# Antibody side chains against a Weeksellaceae plasmid stabilization protein

The site on this plasmid stabilization protein from Weeksellaceae posed a mixed chemical problem. Hydrophobic side chains, charged groups and a strand's backbone lay close together, so an antibody had to cover nonpolar surface while finding partners for polar atoms. All structures were modelled and all outcomes came from a computed interface score, not from measurement.

Target sequence: MAEIKVEWTHFAKKQRDEIFEYWNNRNKSNSYSKKLNLVIKEKTNQLKLQPFSGKKTINETTRMLVFKNYSLIYNIEPETISIISFWENHQNPEALENILGL

Starting antibody Fv: VH: EVQLVESGGGLVKPGGSLRLSCAASGFFLLVYYMHWVRQTPEKRLEWVATIDEGGTKTYFPDSVKGRFTISRDNAKNSLYLQMNSLRAEDTAVYYCARIDVLFDDDGEYIRAVWGQGTTVTVSS VL: DIVMTQTPLSLSVTPGQPASISCKSSQRLVDSDGYDLLNWYLQKPGQSPQLLIYYASRRASGVPDRFSGSGSGTDFTLKISRVEAEDVGVYYCMQSDKPPYTFGGGTKVEIK

Predicted structure:
């Protein structure tokens, strides 16, 4: 049985890494970014099991998973969950509209 | 399904202008690097333009720099190539392409999607 | 500009036989992370280019394992272990290391 994999676009990976860098610099420690990374992995593992569990956006296959102050936008593809964007909600309140061309 | 469809090609005289369009479906242009590549009548492939993810930086070879611009319209999910001061050597089939660096647990990999091409002929 | 030189310019191959295409770059292509940023594309008759190999040796998704890439630095090779009818077309190497990104002149592969 083929397993669903999670892939990150370069754009999404860059956004995530910038958030980690922000917290590392603010806290002078990588402790919070390590915890955040574990939560992200828990959420992406959830999507492997339940791909359609995120909030529907403009169509059935482009979805958003919100947890705490973060939004994770993903596409459901055959055997793949593609993470296309990740941001902290207070920094980018209109990011969803920009990504979707609204 | 991920798809790219180019349009706007045609016959134009030297010194003229032409705007090519690339309509994307199945993905959102903003989050990907997008490219224009052309194929000359001699079947040589030449890179022409790149726009980065987020749409803030653009890149061109010297052969077209200053004459071509690349842009996108997120609401229409479309990529554009504005070509000015056209020359006979600009005659080619123009392709738009999405060339991705992607990341999973095993590391990074490349995926590429090309349109069908649109033909530009620069001739007097 | 990095010049990419392909040899041969054409190949006529008996079905089931191997084929080999050479690509030489005028400068080393290995960059910051140790990857050789050399790619191979196939353009079948009437089609747009399709990616076969990236990072010199990695097959793109859906590419049959009869295609393999090798080499490093300035010397790269694409091999087809057994040529099939659907492998007919023009093969291009391409460097994506340093702008302007450049392609080889192409190698036309035909069936005898």

Numbering is sequential along each chain. Each candidate was made from, and compared with, the best design so far, called the template.

Initially, heavy-chain Phe28 and Leu30 in CDR-H1 met a largely hydrophobic patch, and heavy-chain Glu53 in CDR-H2 paired with target Lys14. CDR-H3 made backbone hydrogen bonds to target Trp8 and His10, and salt bridges to target Lys5, Glu7 and Glu77.

## Around target Thr9 and the adjoining helix

Heavy-chain Tyr32Phe reduced predicted binding. Both rings rested against target Thr9 from CDR-H1, so the contacts did not explain the cost of removing the hydroxyl.

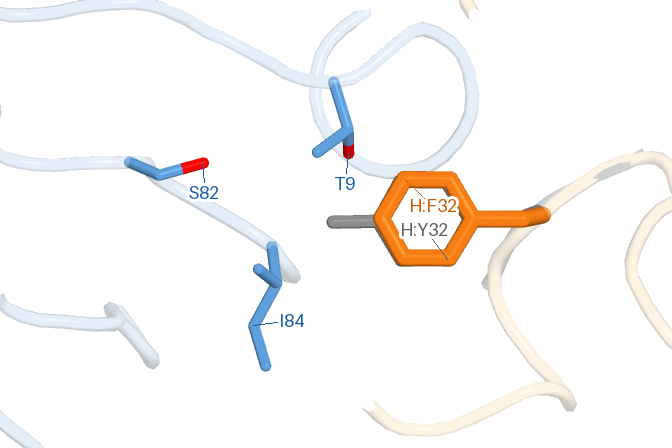
Heavy-chain Tyr32Phe near target Thr9, Ser82 and Ile84, with the old side chain gray, the new one orange and target residues blue. Dashes in these pictures mark polar contacts in a single prediction; the text counts only contacts that most of the models share.

Heavy-chain Gly54Tyr, in CDR-H2, was inferior by the score. Glycine had only grazed target Phe11, whereas tyrosine lay against it, but neighbouring heavy-chain Glu53 lost its salt bridge to target Lys14. The added packing may have been worth less than that charge pair.

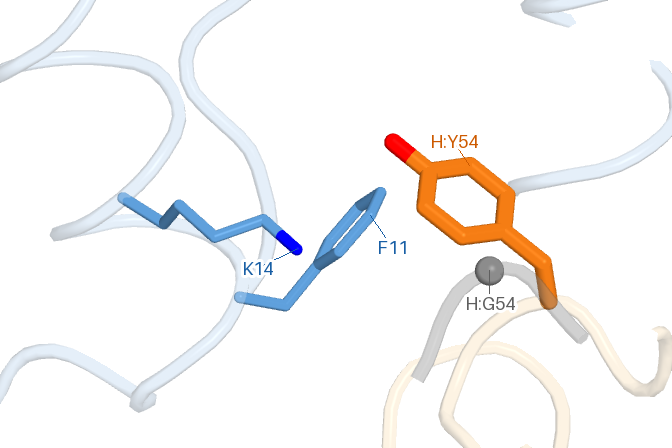
Heavy-chain Gly54Tyr with target Phe11 and Lys14.

A candidate combining heavy-chain Leu30Tyr, Tyr33Trp, Phe103Ala and Tyr109Met was predicted to be strongly deleterious. In the template, heavy-chain Phe103 had contacted target Trp8, His10 and Lys13, and heavy-chain Tyr109 had hydrogen-bonded to target Lys5 and Glu7. The candidate could not be placed reliably, so its contacts were unknown, and no single change could be blamed.

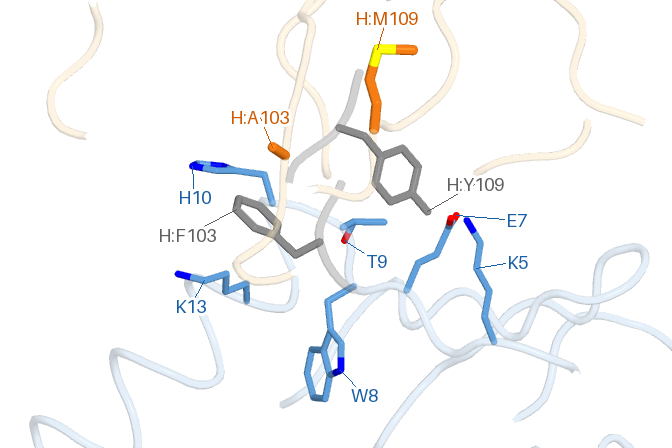
Heavy-chain Phe103Ala and Tyr109Met laid onto the template's pose, with target Lys5, Glu7, Trp8, His10 and Lys13.

Heavy-chain Phe103Leu alone greatly reduced predicted binding. Again, no dependable pose emerged. Leucine is hydrophobic but lacks a flat ring, which suggested that the surface formed by target Trp8, His10 and Lys13 needed more than nonpolar bulk from CDR-H3.

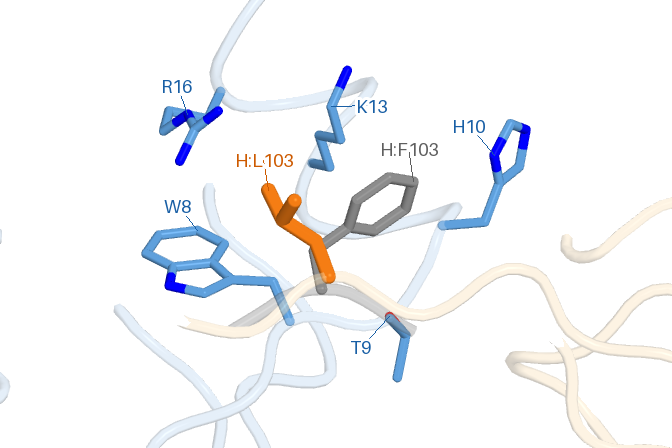
Heavy-chain Phe103Leu beside target Trp8, His10, Lys13 and Arg16.

Heavy-chain Tyr32Trp was predicted to be deleterious, leaving the starting design as the template. The larger ring still met target Thr9, but the salt bridge between heavy-chain Glu53 and target Lys14 disappeared. The extra bulk may have disturbed the seating of the nearby loops.

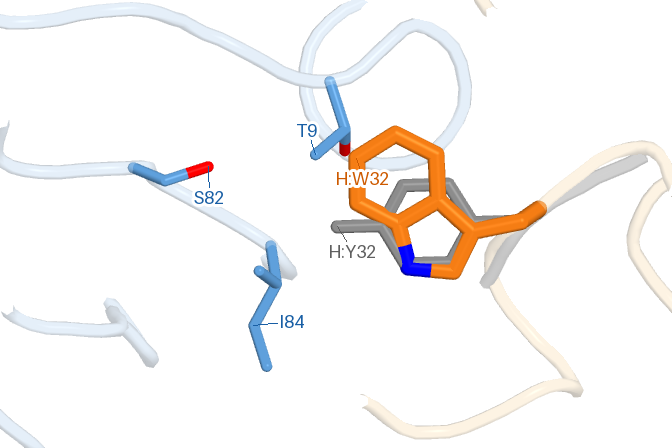
Heavy-chain Tyr32Trp with target Thr9, Ser82 and Ile84.

## The hydrophobic patch and the His10 helix of the target

Heavy-chain Leu30Phe improved predicted binding and was carried into the template. Leucine had touched target Asn98 and Ile99, while phenylalanine reached target Phe11, Leu96, Ile99 and Leu100. The broader ring probably covered this nonpolar cluster more fully. Nearby, heavy-chain Phe28 gained contact with target Asn59 and Ile99 and gave up Ile84.

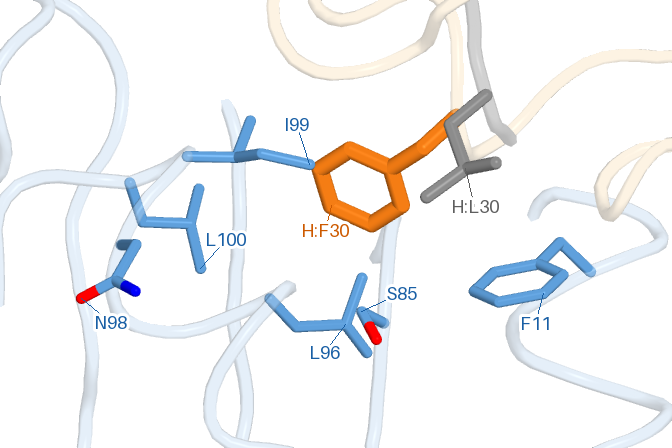
Heavy-chain Leu30Phe among target Phe11, Leu96, Asn98, Ile99 and Leu100.

Against this new template, heavy-chain Phe103Thr was far inferior by the score. Threonine kept the backbone hydrogen bond to target Trp8 and added a hydrogen bond to target Lys13, but lost the packing against target His10. Heavy-chain Glu53 also lost its bond to that histidine. The new polar contact apparently could not replace the ring.

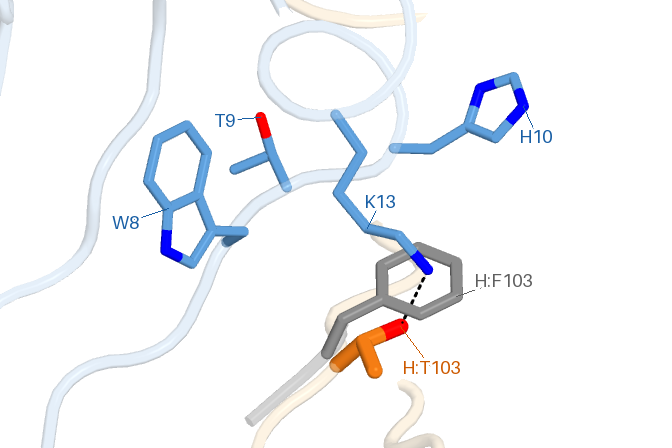
Heavy-chain Phe103Thr with target Trp8, Thr9, His10 and Lys13.

Heavy-chain Glu53Asp was predicted to be beneficial and joined Leu30Phe in the template. The shorter acid retained the salt bridge to target Lys14 and the contact with target Phe11, though not the hydrogen bond to target His10. Aspartate may hold the same charge pair with less flexibility, but its contacts showed no clear reason for the gain.

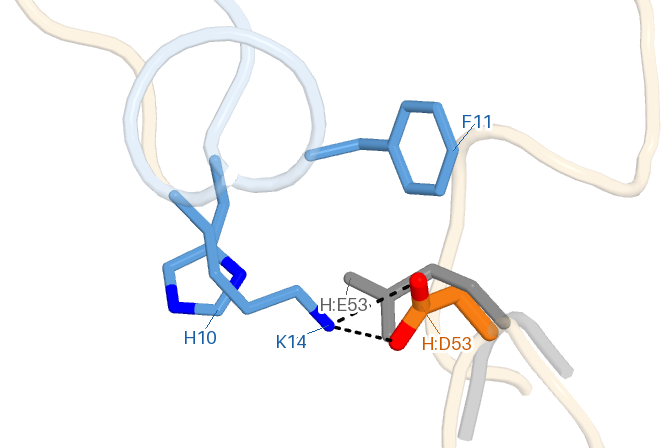
Heavy-chain Glu53Asp beside target His10, Phe11 and Lys14.

With heavy-chain Gly54Ser, predicted binding was essentially unchanged, and the template kept glycine. Neither residue engaged the target consistently. Given the earlier tyrosine result, this position seemed to accommodate a small side chain more readily than a large one.

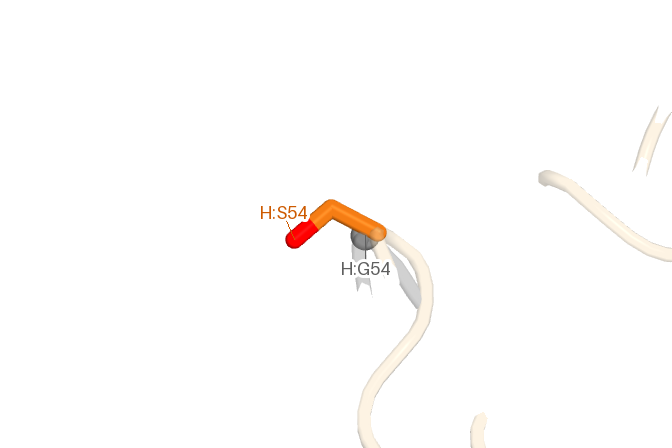
Heavy-chain Gly54Ser, with no target residue close enough to be drawn.

Heavy-chain Phe28Ser reduced predicted binding. The ring had lain against target Ile58, Thr62, Ile84, Ile99 and Leu100; serine instead hydrogen-bonded to the backbone of target Asn98 and Ile99. Heavy-chain Phe30 also lost target Phe11, Leu96 and Leu100, suggesting that one CDR-H1 ring helped seat the other.

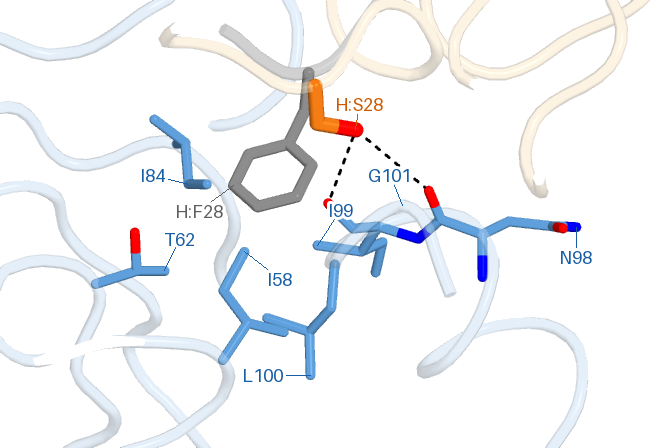
Heavy-chain Phe28Ser near target Ile58, Thr62, Ile84, Asn98, Ile99 and Leu100.

## Along the target strand from Lys5 to Thr9

Heavy-chain Tyr109Asn, in CDR-H3, was predicted to be strongly deleterious. Tyrosine had hydrogen-bonded to target Lys5 and Glu7, which asparagine scarcely reached. Heavy-chain Asp104 also ended up close to target Glu7, so repulsion between the acids may have compounded the lost bonds.

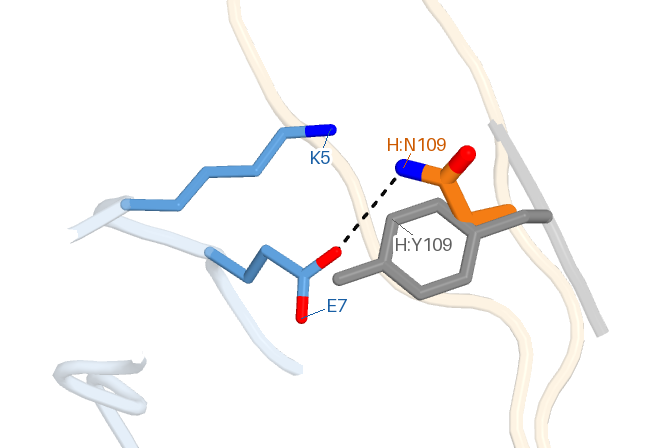
Heavy-chain Tyr109Asn with target Lys5 and Glu7.

Together, heavy-chain Tyr33Ser, Val101Tyr, Leu102Gly and Phe103Tyr greatly reduced predicted binding. The backbone bonds to target Trp8 and His10 survived, and heavy-chain Tyr103 kept the old ring's contacts. However, glycine lost the leucine's packing against target Glu7 and Thr9, and both CDR-H1 phenylalanines shed hydrophobic contacts. A more flexible CDR-H3 was one possible cause, but the four effects could not be separated.

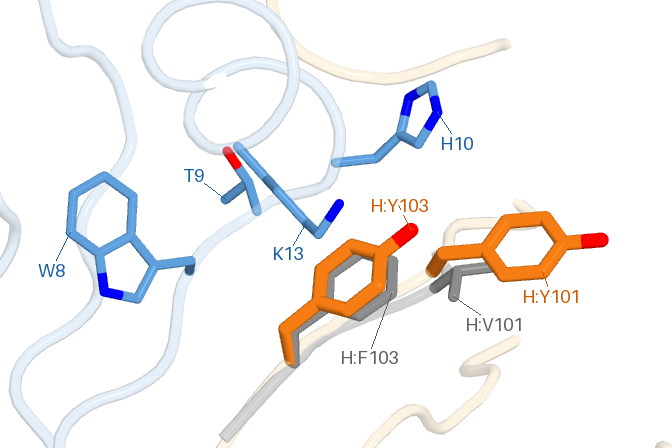
Heavy-chain Phe103Tyr and Val101Tyr with target Trp8, Thr9, His10 and Lys13.

The heavy-chain Phe103Asp candidate was far inferior by the score. Its position on the target was too uncertain to interpret. An acid might in principle pair with target Lys13, but it offers little surface to replace a ring against target Trp8 and His10, and is costly to remove from water.

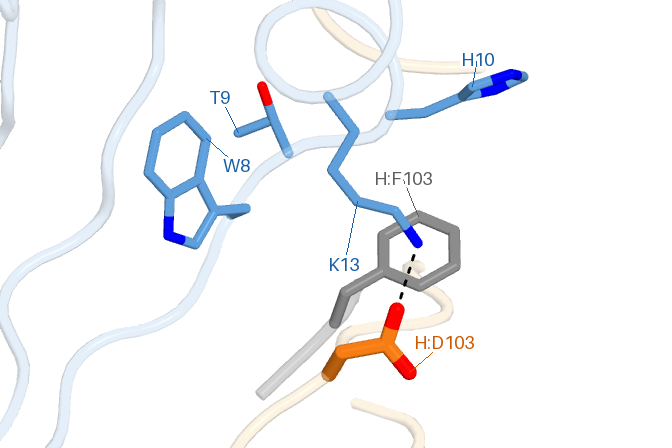
Heavy-chain Phe103Asp near target Trp8, Thr9, His10 and Lys13.

Predicted binding was sharply reduced by heavy-chain Tyr32Thr. In this template the tyrosine only brushed target Thr9, and threonine made no lasting contact, so direct interactions explained little. Heavy-chain Phe28 lost target Ile99, and heavy-chain Phe30 lost target Leu96 and Leu100, hinting that the tyrosine supported the shape of CDR-H1.

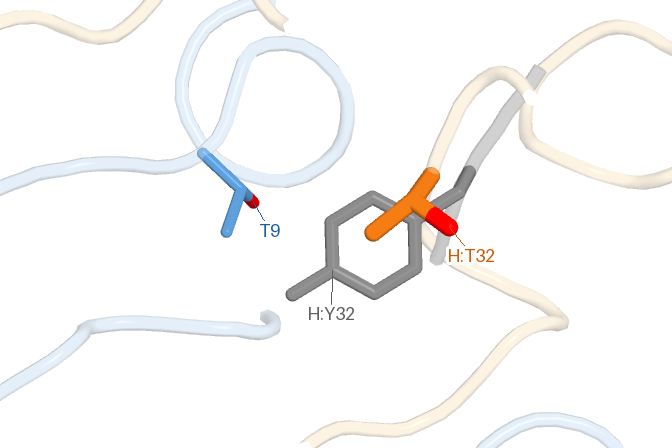
Heavy-chain Tyr32Thr beside target Thr9.

Heavy-chain Phe103Thr came up again, now alongside heavy-chain Asp53, and was predicted to be strongly deleterious. The backbone bond to target Trp8 persisted, but packing against target Trp8, His10 and Lys13 vanished. Backbone pairing alone appeared insufficient at this position.

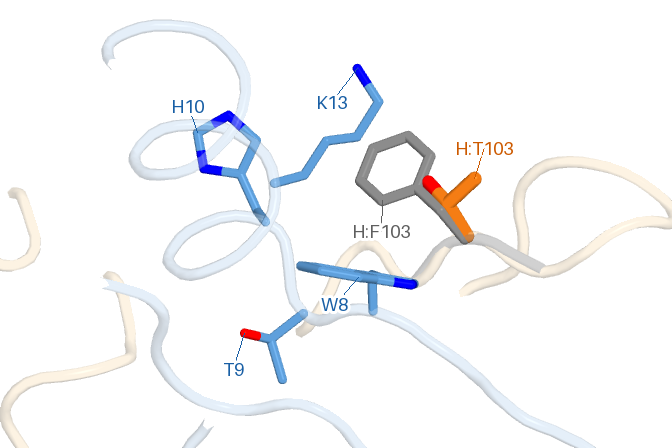
Heavy-chain Phe103Thr shown with target Trp8, Thr9, His10 and Lys13.

Heavy-chain Tyr109Thr was inferior by the score. The hydrogen bonds to target Lys5 and Glu7 gave way to a marginal contact with the glutamate, and heavy-chain Asp104 again sat near that like charge. Threonine carries a hydroxyl but, like asparagine, was probably too short to stand in for tyrosine.

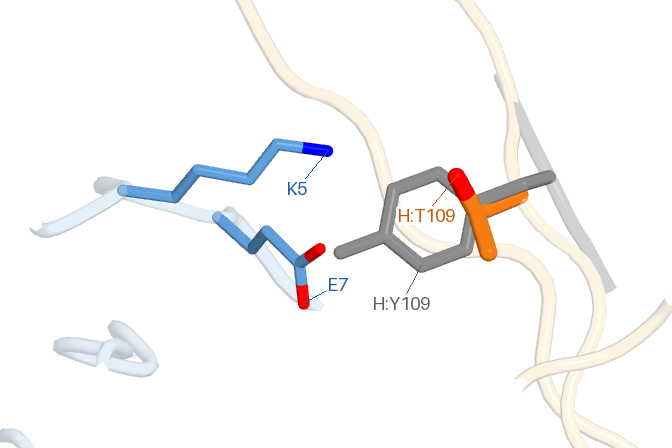
Heavy-chain Tyr109Thr with target Lys5 and Glu7.

## CDR-H3 and the surrounding loops

The combination of heavy-chain Phe28Gly, Leu102His, Asp104Lys and Arg111Lys greatly reduced predicted binding. The pose shifted, glycine made only glancing contact with the hydrophobic patch, and heavy-chain Phe30 lost target Leu96, Ile99 and Leu100. Heavy-chain Lys104 could not keep the acid's salt bridge to target Lys5. Heavy-chain His102 gained a hydrogen bond to target Glu7, and heavy-chain Lys111 retained the bridges to target Glu7 and Glu77. The losses presumably dominated, though each change's share was unknown.

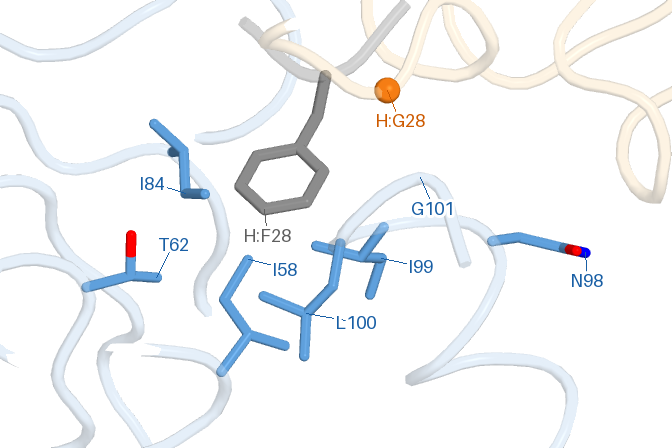
Heavy-chain Phe28Gly near target Ile58, Thr62, Ile84, Ile99, Leu100 and Gly101.

A candidate carrying heavy-chain Leu102Val and Phe103Tyr with light-chain Tyr35Lys and Ser96Asp was superior by the score and became the template. Heavy-chain Tyr103 preserved the backbone bond and the packing against target Trp8, His10 and Lys13, and added a hydrogen bond to the histidine. Heavy-chain Val102 only skimmed the strand that leucine had pressed against, and neither light-chain position made consistent target contact before or after. Heavy-chain Tyr109 lost its bonds to target Lys5 and Glu7. A ring with an added hydroxyl plausibly helped, but Phe103Tyr was never tested alone and had also appeared in a far inferior candidate, so the gain belonged to the set.

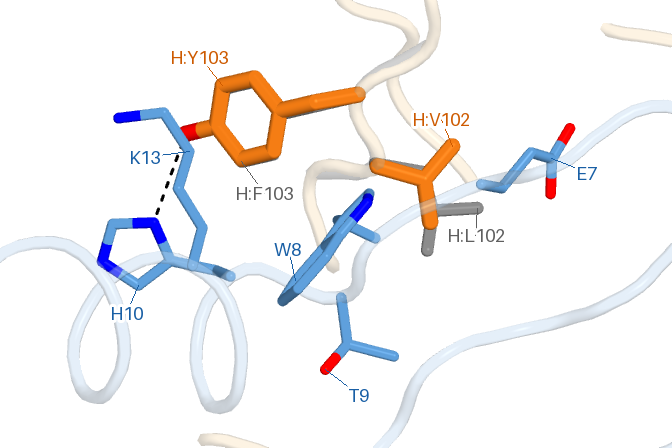
Heavy-chain Phe103Tyr and Leu102Val with target Glu7, Trp8, Thr9, His10 and Lys13.

## The whole interface

That last candidate was the best overall, with predicted binding greatly improved over the start and a confidently modelled interface. It carried heavy-chain Leu30Phe, Glu53Asp, Leu102Val and Phe103Tyr, plus light-chain Tyr35Lys and Ser96Asp.

Final antibody Fv: VH: EVQLVESGGGLVKPGGSLRLSCAASGFFLFVYYMHWVRQTPEKRLEWVATIDDGGTKTYFPDSVKGRFTISRDNAKNSLYLQMNSLRAEDTAVYYCARIDVVYDDDGEYIRAVWGQGTTVTVSS VL: DIVMTQTPLSLSVTPGQPASISCKSSQRLVDSDGKDLLNWYLQKPGQSPQLLIYYASRRASGVPDRFSGSGSGTDFTLKISRVEAEDVGVYYCMQDDKPPYTFGGGTKVEIK

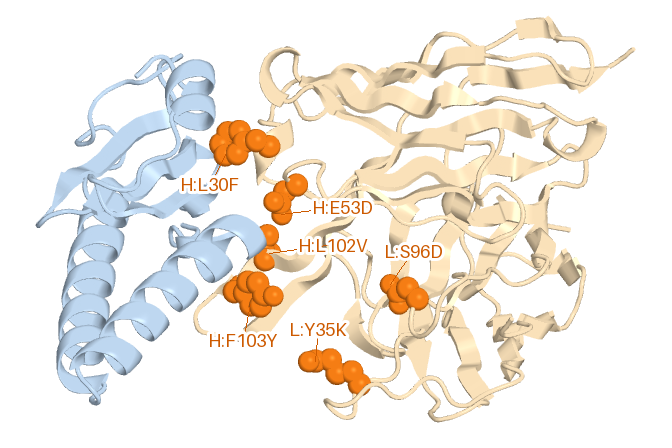
The final complex, with the target pale blue, the antibody pale orange and side chains that differ from the start as orange spheres.

The predictions favored aromatic anchors in two places. Phenylalanines at heavy-chain 28 and 30 covered the hydrophobic patch around target Ile99 and Leu100. Phenylalanine or tyrosine at heavy-chain 103 lay against target Trp8, His10 and Lys13, beside the backbone bonds made by heavy-chain 101 and 103.

Around these anchors, the favored design matched charges. Aspartate was preferred to glutamate at heavy-chain 53, opposite target Lys14. Heavy-chain Asp104 and Asp106 paired with target Lys5, heavy-chain Asp105 with target Lys41, and heavy-chain Arg111 with target Glu7, although none of these four was changed alone. Tyrosine was preferred to every replacement tried at heavy-chain 32 and 109, even though neither was a main contact in the final model.

The predictions argued against a nonaromatic residue at heavy-chain 103, a small one at 28, a bulky one at 54 and a short polar one at 109. On this target they favored keeping the anchoring rings seated, and disfavored trading one away for a new hydrogen bond.